# Fitting a nanobody to a Micromonospora flavin reductase

The target was a flavin reductase from Micromonospora, possibly just one domain of it, and the binder was a 113-residue nanobody. Every structure and outcome here was computed, not measured in an experiment.

Target sequence: MWTCDACGRDWPCPATRATPTDAARRATLIPEFSRITRRAIRDLRGRPGGPDPIAIVRRFLWFLPLTDEEARAVALRLR

Starting nanobody: QVQLQESGGGLVQPGGSLRLSCAASGTDSSVKVMGWYRQAPGKERELVASIITESLIIYAESVEGRFTISRDNVKNTLYLQMNSLKPEDTAMYYCRDTLRDSWGQGTQVTVSS

This is the structural model for those sequences.
Amino acid sequence: MWTCDACGRDWPCPATRATPTDAARRATLIPEFSRITRRAIRDLRGRPGGPDPIAIVRRFLWFLPLTDEEARAVALRLR
Amino acid sequence: QVQLQESGGGLVQPGGSLRLSCAASGTDSSVKVMGWYRQAPGKERELVASIITESLIIYAESVEGRFTISRDNVKNTLYLQMNSLKPEDTAMYYCRDTLRDSWGQGTQVTVSS
Repeated sequence: MWTCDACGRDWPCPATRATPTDAARRATLIPEFSRITRRAIRDLRGRPGGPDPIAIVRRFLWFLPLTDEEARAVALRLR
Repeated sequence: QVQLQESGGGLVQPGGSLRLSCAASGTDSSVKVMGWYRQAPGKERELVASIITESLIIYAESVEGRFTISRDNVKNTLYLQMNSLKPEDTAMYYCRDTLRDSWGQGTQVTVSS
């Protein structure tokens, strides 16, 4: 389930998105959240009405300031 | 604060090769997400290649198969190996620390007969 247990919103929720603030802390999240993004692309894209892979990348790798071109490239690489 | 210093640009014939280097220096050894971007006259700056993790490396479609990005984590240095260069690759090439949104000054690559 891709929903936050604490607030019932889509995970990552606003509280989670607000947590990392500096570059060093963001860097520590990248390996785990890249794996999460790959799993989410597989789980969410394959469903009727599911979000496109770029939107999934922006949702789960929110802390990376990616352009549309970059987000598309990441989504293709993580498929 | 991080400082980025590019080198390796120059004039090369079509089909030639160049290797760009970007040395990152500063008090923070956590420079992990780095990339190469380029800007041709009259165009916006565009992605060339970026390392998100060691296992997540992205390339612009126009350079895939010809350019290779790599990093030496001990020296904190980013590289771009450019092979099979074309006139359309002519641009100012910039190194970026993506998480800090820090840019180098650029190095000119000119591909011309």

The site spanned the target's helical residues from A23 to S34 and from E69 to L78, plus loop residues L64, P65 and L66. Nanobody positions are numbered sequentially along the chain, not by an antibody scheme. Each mutant was made from the best design so far and compared with it.

## 1. I52L

I52L brought a predicted gain in binding. In CDR2, isoleucine had grazed target I30 and L64, and leucine also brushed V74. Moving the side chain's branch point may have suited this hydrophobic patch, though such faint contacts explain little, and binder R96 lost its salt bridge to target E70. L52 was carried forward.

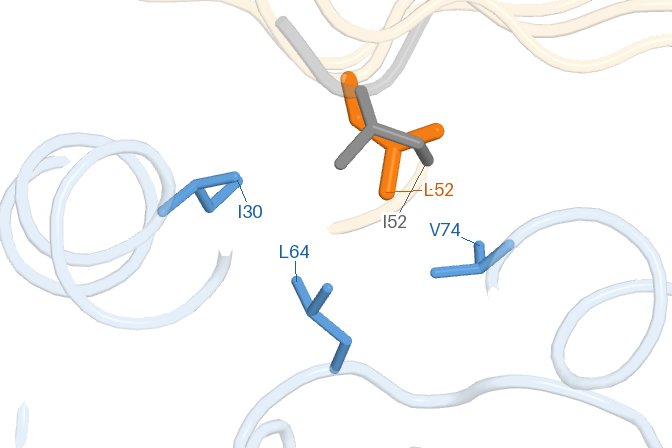
I52L near target I30, L64 and V74, with the old side chain in gray, the new one in orange and target residues in blue. These views use one predicted model apiece and draw its polar contacts as dashes; the text follows the consensus of the predictions, so the two can differ.

## 2. L56F+L99F

L56F+L99F was likely detrimental to binding. In CDR2, F56 kept leucine's contacts with target R77 and L78 and added S34. In CDR3, F99 spread from target A23, R26 and A27 onto L64 and P65, but lost leucine's backbone hydrogen bond to R26. The rings touched more surface, perhaps without fitting it as well. Neither was kept.

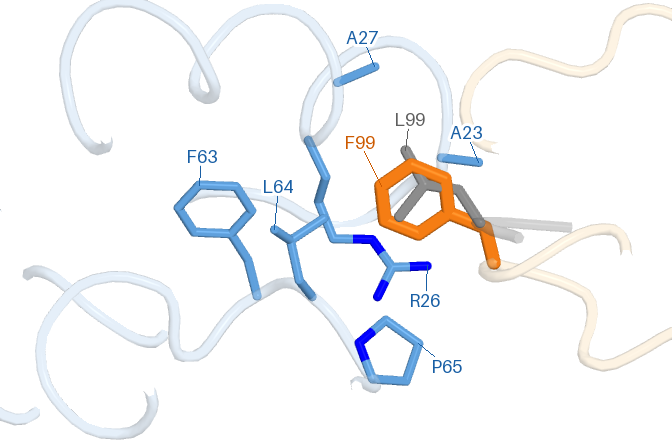
L99F among target A23, R26, A27, L64 and P65.

## 3. L99E

The short version for L99E: likely much worse binding. Glutamate retained the backbone hydrogen bond to target R26 but gave up leucine's packing against A23, R26 and A27. A carboxylate might seem a natural partner for that arginine, yet no salt bridge formed. The spot appeared to need nonpolar surface, and L99 stayed.

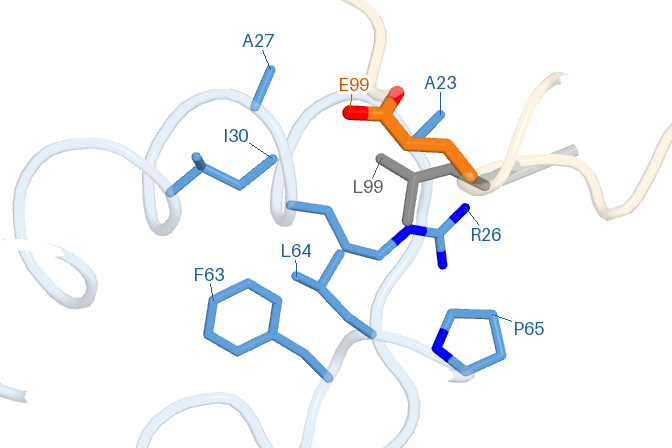
L99E beside target A23, R26 and A27.

## 4. Y59M+R100I

The binder with Y59M+R100I was predicted to underperform the best design so far. In CDR2, methionine only skimmed target A73, as tyrosine had. In CDR3, isoleucine barely reached target A23, where the longer arginine had rested, and binder T98 came off target P65. Looser CDR3 packing may have been the cost, and the pair was dropped.

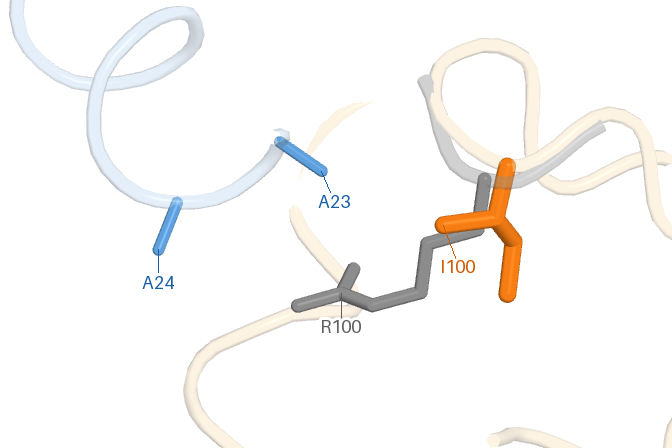
R100I next to target A23 and A24.

## 5. L56I+R100K

In silico, L56I+R100K lowered affinity sharply. K100 still lay against target A23, but I56 held only L78, losing leucine's packing on R77. The backbone hydrogen bond to R77 also moved from binder I57 to S55. Branching close to the backbone may have disturbed CDR2, though lysine could have contributed. Both were discarded.

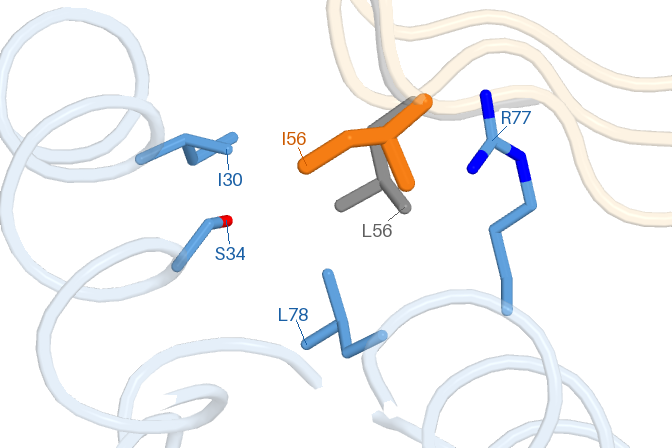
L56I with target I30, S34, R77 and L78.

## 6. T53S+D101E

For T53S+D101E, the predicted consequence was a gain in binding. In CDR2, serine kept threonine's contact with target I30 and let go of P31. In CDR3, aspartate had made no steady contact, whereas glutamate, a carbon longer, settled against target P65. Binder framework residue L47 also gained packing and a backbone hydrogen bond with target E69. Glutamate's reach is a plausible but untested explanation, and both replacements were carried forward.

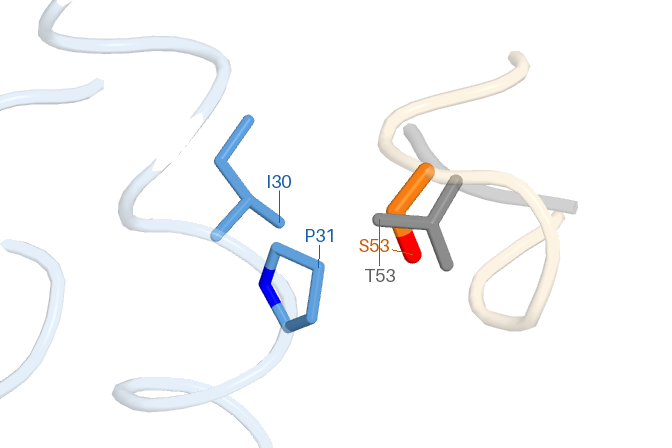
T53S beside target I30 and P31.

## 7. K32N+T98K

K32N+T98K was likely neutral for binding. In CDR3, threonine had simply leaned on target P65, while lysine hydrogen-bonded to its backbone and formed a salt bridge with E70. In CDR1, however, asparagine lost lysine's packing against target A27. A gain and a loss may have cancelled, and the best design so far stood.

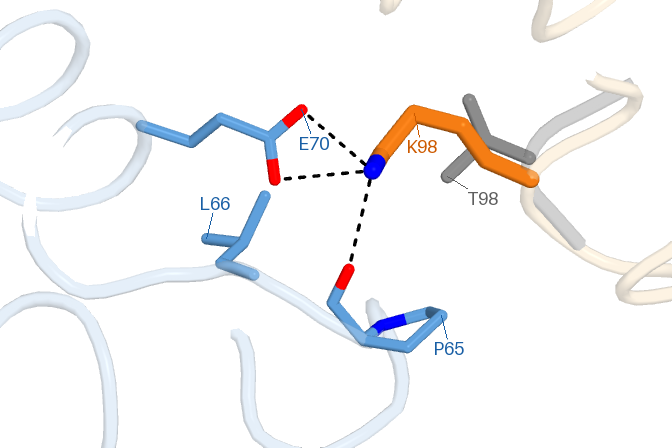
T98K near target P65, L66 and E70.

## 8. L56F+T98S

In brief, L56F+T98S meant likely much worse binding. L56 had rested on target R77 and L78, and T98 on P65, but the mutant could not be placed on the target with confidence. That left no trustworthy contacts to explain the loss, and neither replacement was kept.

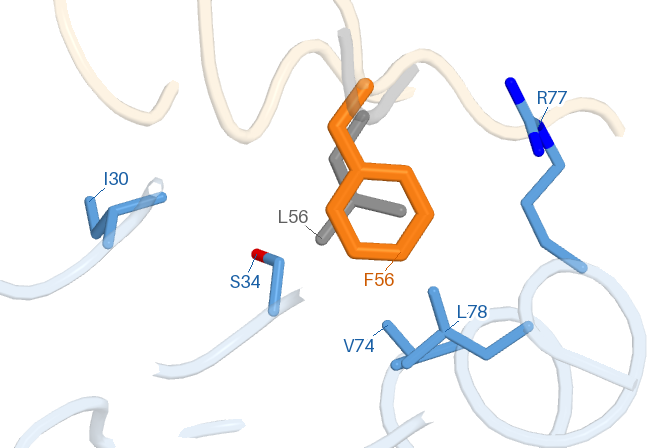
L56F in an uncertain pose near target V74, R77 and L78.

## 9. S30H+R96G

The binder with S30H+R96G was predicted to fall far short of the best design so far. The pose shifted, and CDR1 position 30 went from grazing target A24 to meeting C7 and A15, outside the site. At the base of CDR3, glycine lost arginine's light contacts with target P65 and E70, while binder Y37 stopped packing on E70. R96 may have supported the loop more than its contacts suggested. The pair was rejected.

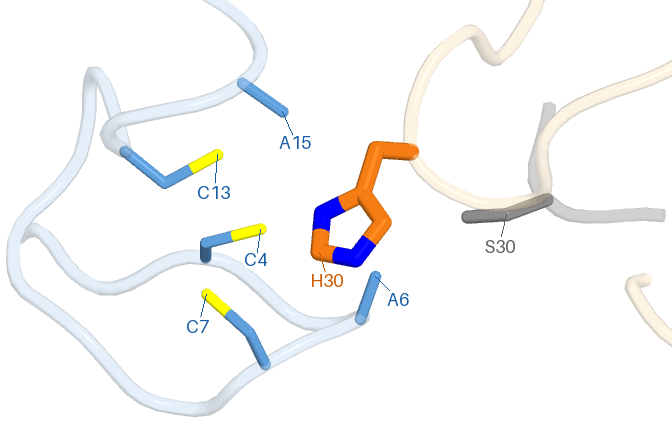
S30H near target C7 and A15, with the old binder laid onto the new pose.

## 10. L52I+S53M

In silico, L52I+S53M cut affinity heavily. Again the pose moved: I52 pressed on target V74, which leucine had only brushed, and position 53 left I30 for L61. Binder L99 lost target A23. The first mutant had already favored leucine at 52, and methionine may have been too long for the original arrangement. Both were dropped.

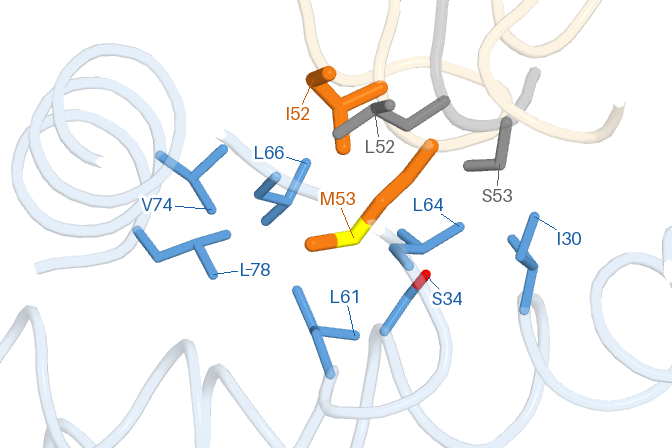
L52I+S53M among target I30, L61, L64 and V74.

## 11. V33A+T98R

The computed effect of V33A+T98R was a gain in binding. Where threonine had rested on target P65, arginine hydrogen-bonded to the P65 backbone, formed a salt bridge with E70, packed against L64 and made a backbone hydrogen bond with R26. Its long stem and charged tip seemed well matched to this mixed surface.

In CDR1, valine had grazed target A27 and I30, and alanine grazed only I30, possibly freeing some room. Binder L52 now packed on target L64, and binder E101 formed a salt bridge with target R26. Both replacements were carried forward, with their separate shares unknown.

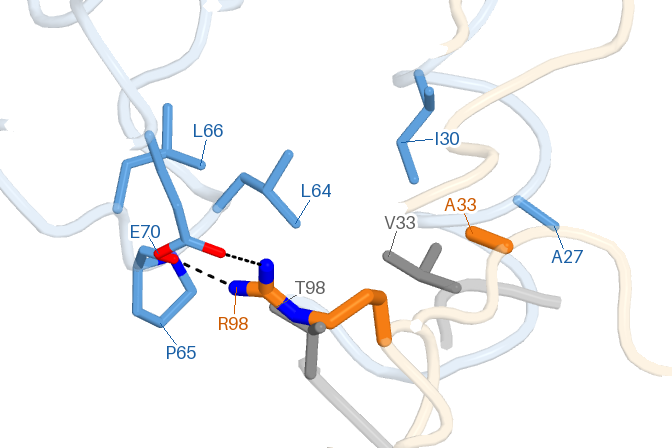
V33A+T98R with target I30, L64, P65 and E70.

## 12. I58D

I58D was likely very harmful to binding. This CDR2 isoleucine had covered target A73 and V74, and with aspartate no reliable pose emerged. Putting a negative charge against a nonpolar helix face, close to target E70, was probably costly. I58 stayed.

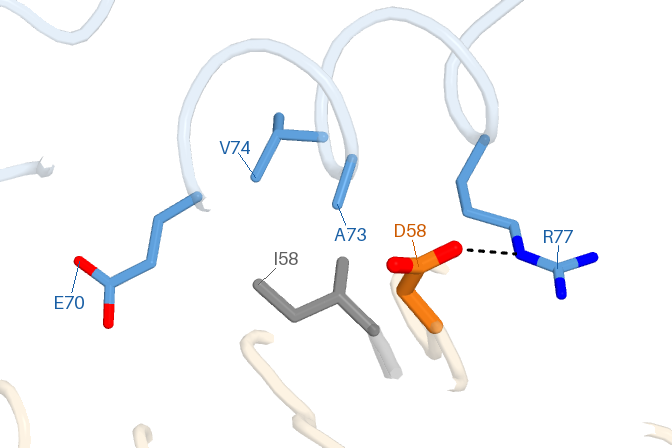
I58D in an uncertain pose near target E70, A73, V74 and R77.

## 13. R98T+R100Y

The summary for R98T+R100Y: likely worse binding. Y100 lay against target A23 as arginine had, but T98 fell back to packing on P65, without the hydrogen bonds, L64 contact or E70 salt bridge. Binder E101 also lost its salt bridge to target R26. This supported a role for R98, although tyrosine's effect was not separated out. Both arginines stayed.

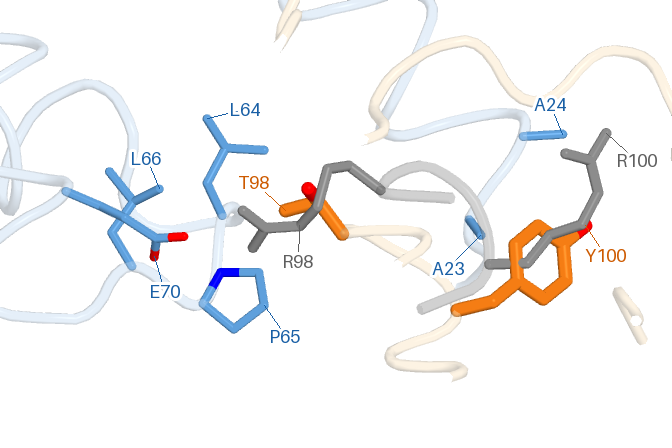
R98T+R100Y near target A23, L64, P65 and E70.

## 14. I57W+L99T

The binder with I57W+L99T was expected to bind less well than the best design so far. In CDR2, position 57 went from grazing target R77 to a backbone hydrogen bond with it. T99 met target A23, R26 and A27 as leucine had, but with less nonpolar surface to offer. Binder R98 lost its backbone bond to R26 and binder R100 left A23, suggesting a less snug CDR3. Neither replacement was kept.

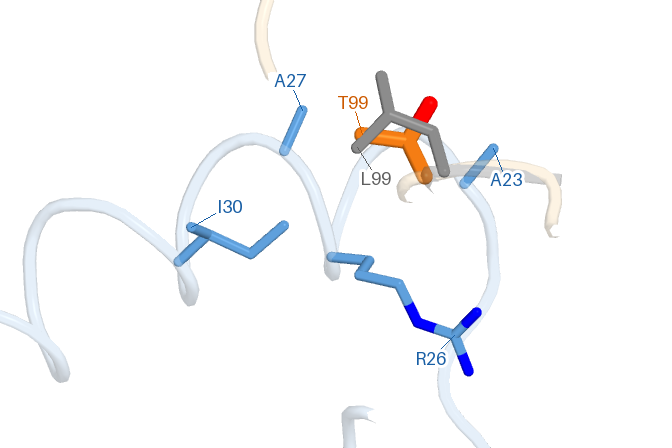
L99T beside target A23, R26, A27 and I30.

## 15. A33N+Y59S

In silico, A33N+Y59S reduced affinity greatly. Both before and after, position 33 only skimmed target I30 and position 59 only skimmed A73, so their own contacts don't explain it. The effect may have been indirect, since binder L52 and R98 both came off target L64. The pair was discarded.

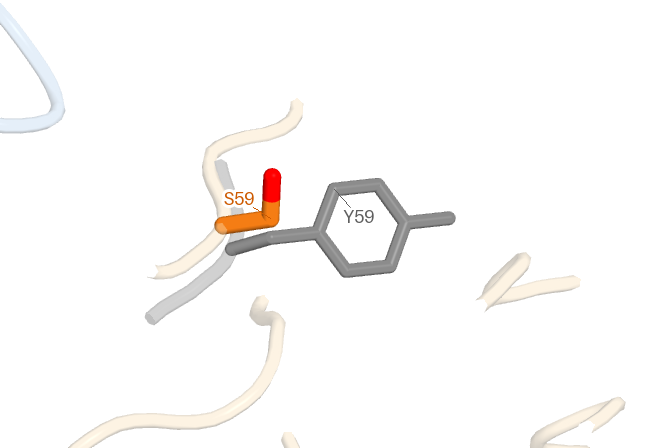
Y59S, with no target residue close enough to be drawn.

## 16. A33I+R96H

The predicted result of A33I+R96H was a large loss in binding. Alanine had grazed target I30, whereas isoleucine pressed on A27, and histidine lost arginine's slight contact with E70. Binder Y37 no longer packed on E70, and binder R98 and L99 lost contacts with target R26. Bulk at 33 or the absence of R96 may have unsettled CDR3. Both were dropped.

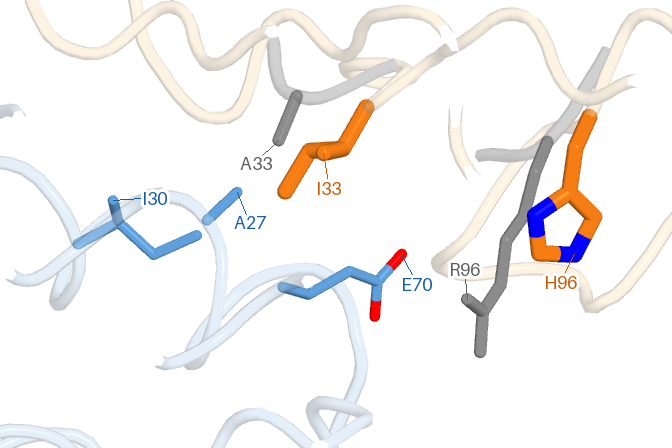
A33I+R96H near target A27, I30 and E70.

## 17. S53H+L56A

S53H+L56A was likely strongly detrimental to binding. Histidine packed against target P31, which serine had only grazed, but alanine scarcely reached R77 and L78, where leucine had sat. Binder L52 also lost target L64. The new ring apparently did not make up for the missing hydrophobic contact, and neither replacement was kept.

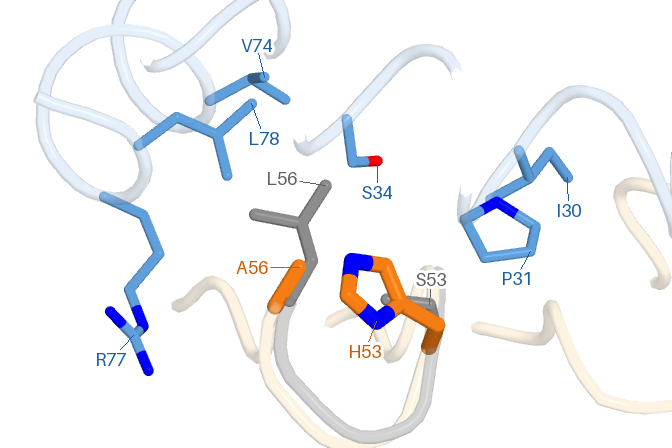
S53H+L56A with target I30, P31, R77 and L78.

## What this target wants

The best design overall was mutant 11, carrying V33A+I52L+T53S+T98R+D101E. It was predicted to bind far better than the starting nanobody, with a confidently modelled interface.

Final nanobody: QVQLQESGGGLVQPGGSLRLSCAASGTDSSVKAMGWYRQAPGKERELVASILSESLIIYAESVEGRFTISRDNVKNTLYLQMNSLKPEDTAMYYCRDRLRESWGQGTQVTVSS

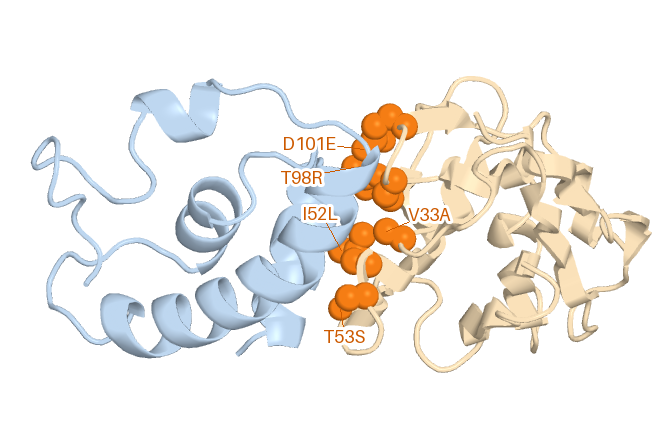
The final complex, with the target in pale blue, the binder in pale orange and side chains that differ from the start as orange spheres.

The predictions favored aliphatic side chains on the target's nonpolar patches: binder L52 on target L64, L56 on R77 and L78, I58 on A73 and V74, and L99 on A23, R26 and A27. Shape seemed to matter too, since leucine beat isoleucine at 52, and mutants with larger, smaller or differently branched residues at 56 all fared worse.

Around that packing, they favored long charged side chains in CDR3. Binder R98 reached target E70 and the P65 backbone, E101 paired with target R26, and R100 rested on A23. In the binder's framework, Y37 and L47 also met target E70. Small residues at binder 33 and 53 and arginine at 96 accompanied the best result, though these were only ever changed in pairs.

The clearest thing to avoid was an acidic residue at binder 58 or 99, each of which caused a large predicted loss on its own. The predictions also cautioned against extra bulk at 33 or 53, and against replacing R96 or Y59 just because they made little contact with the target.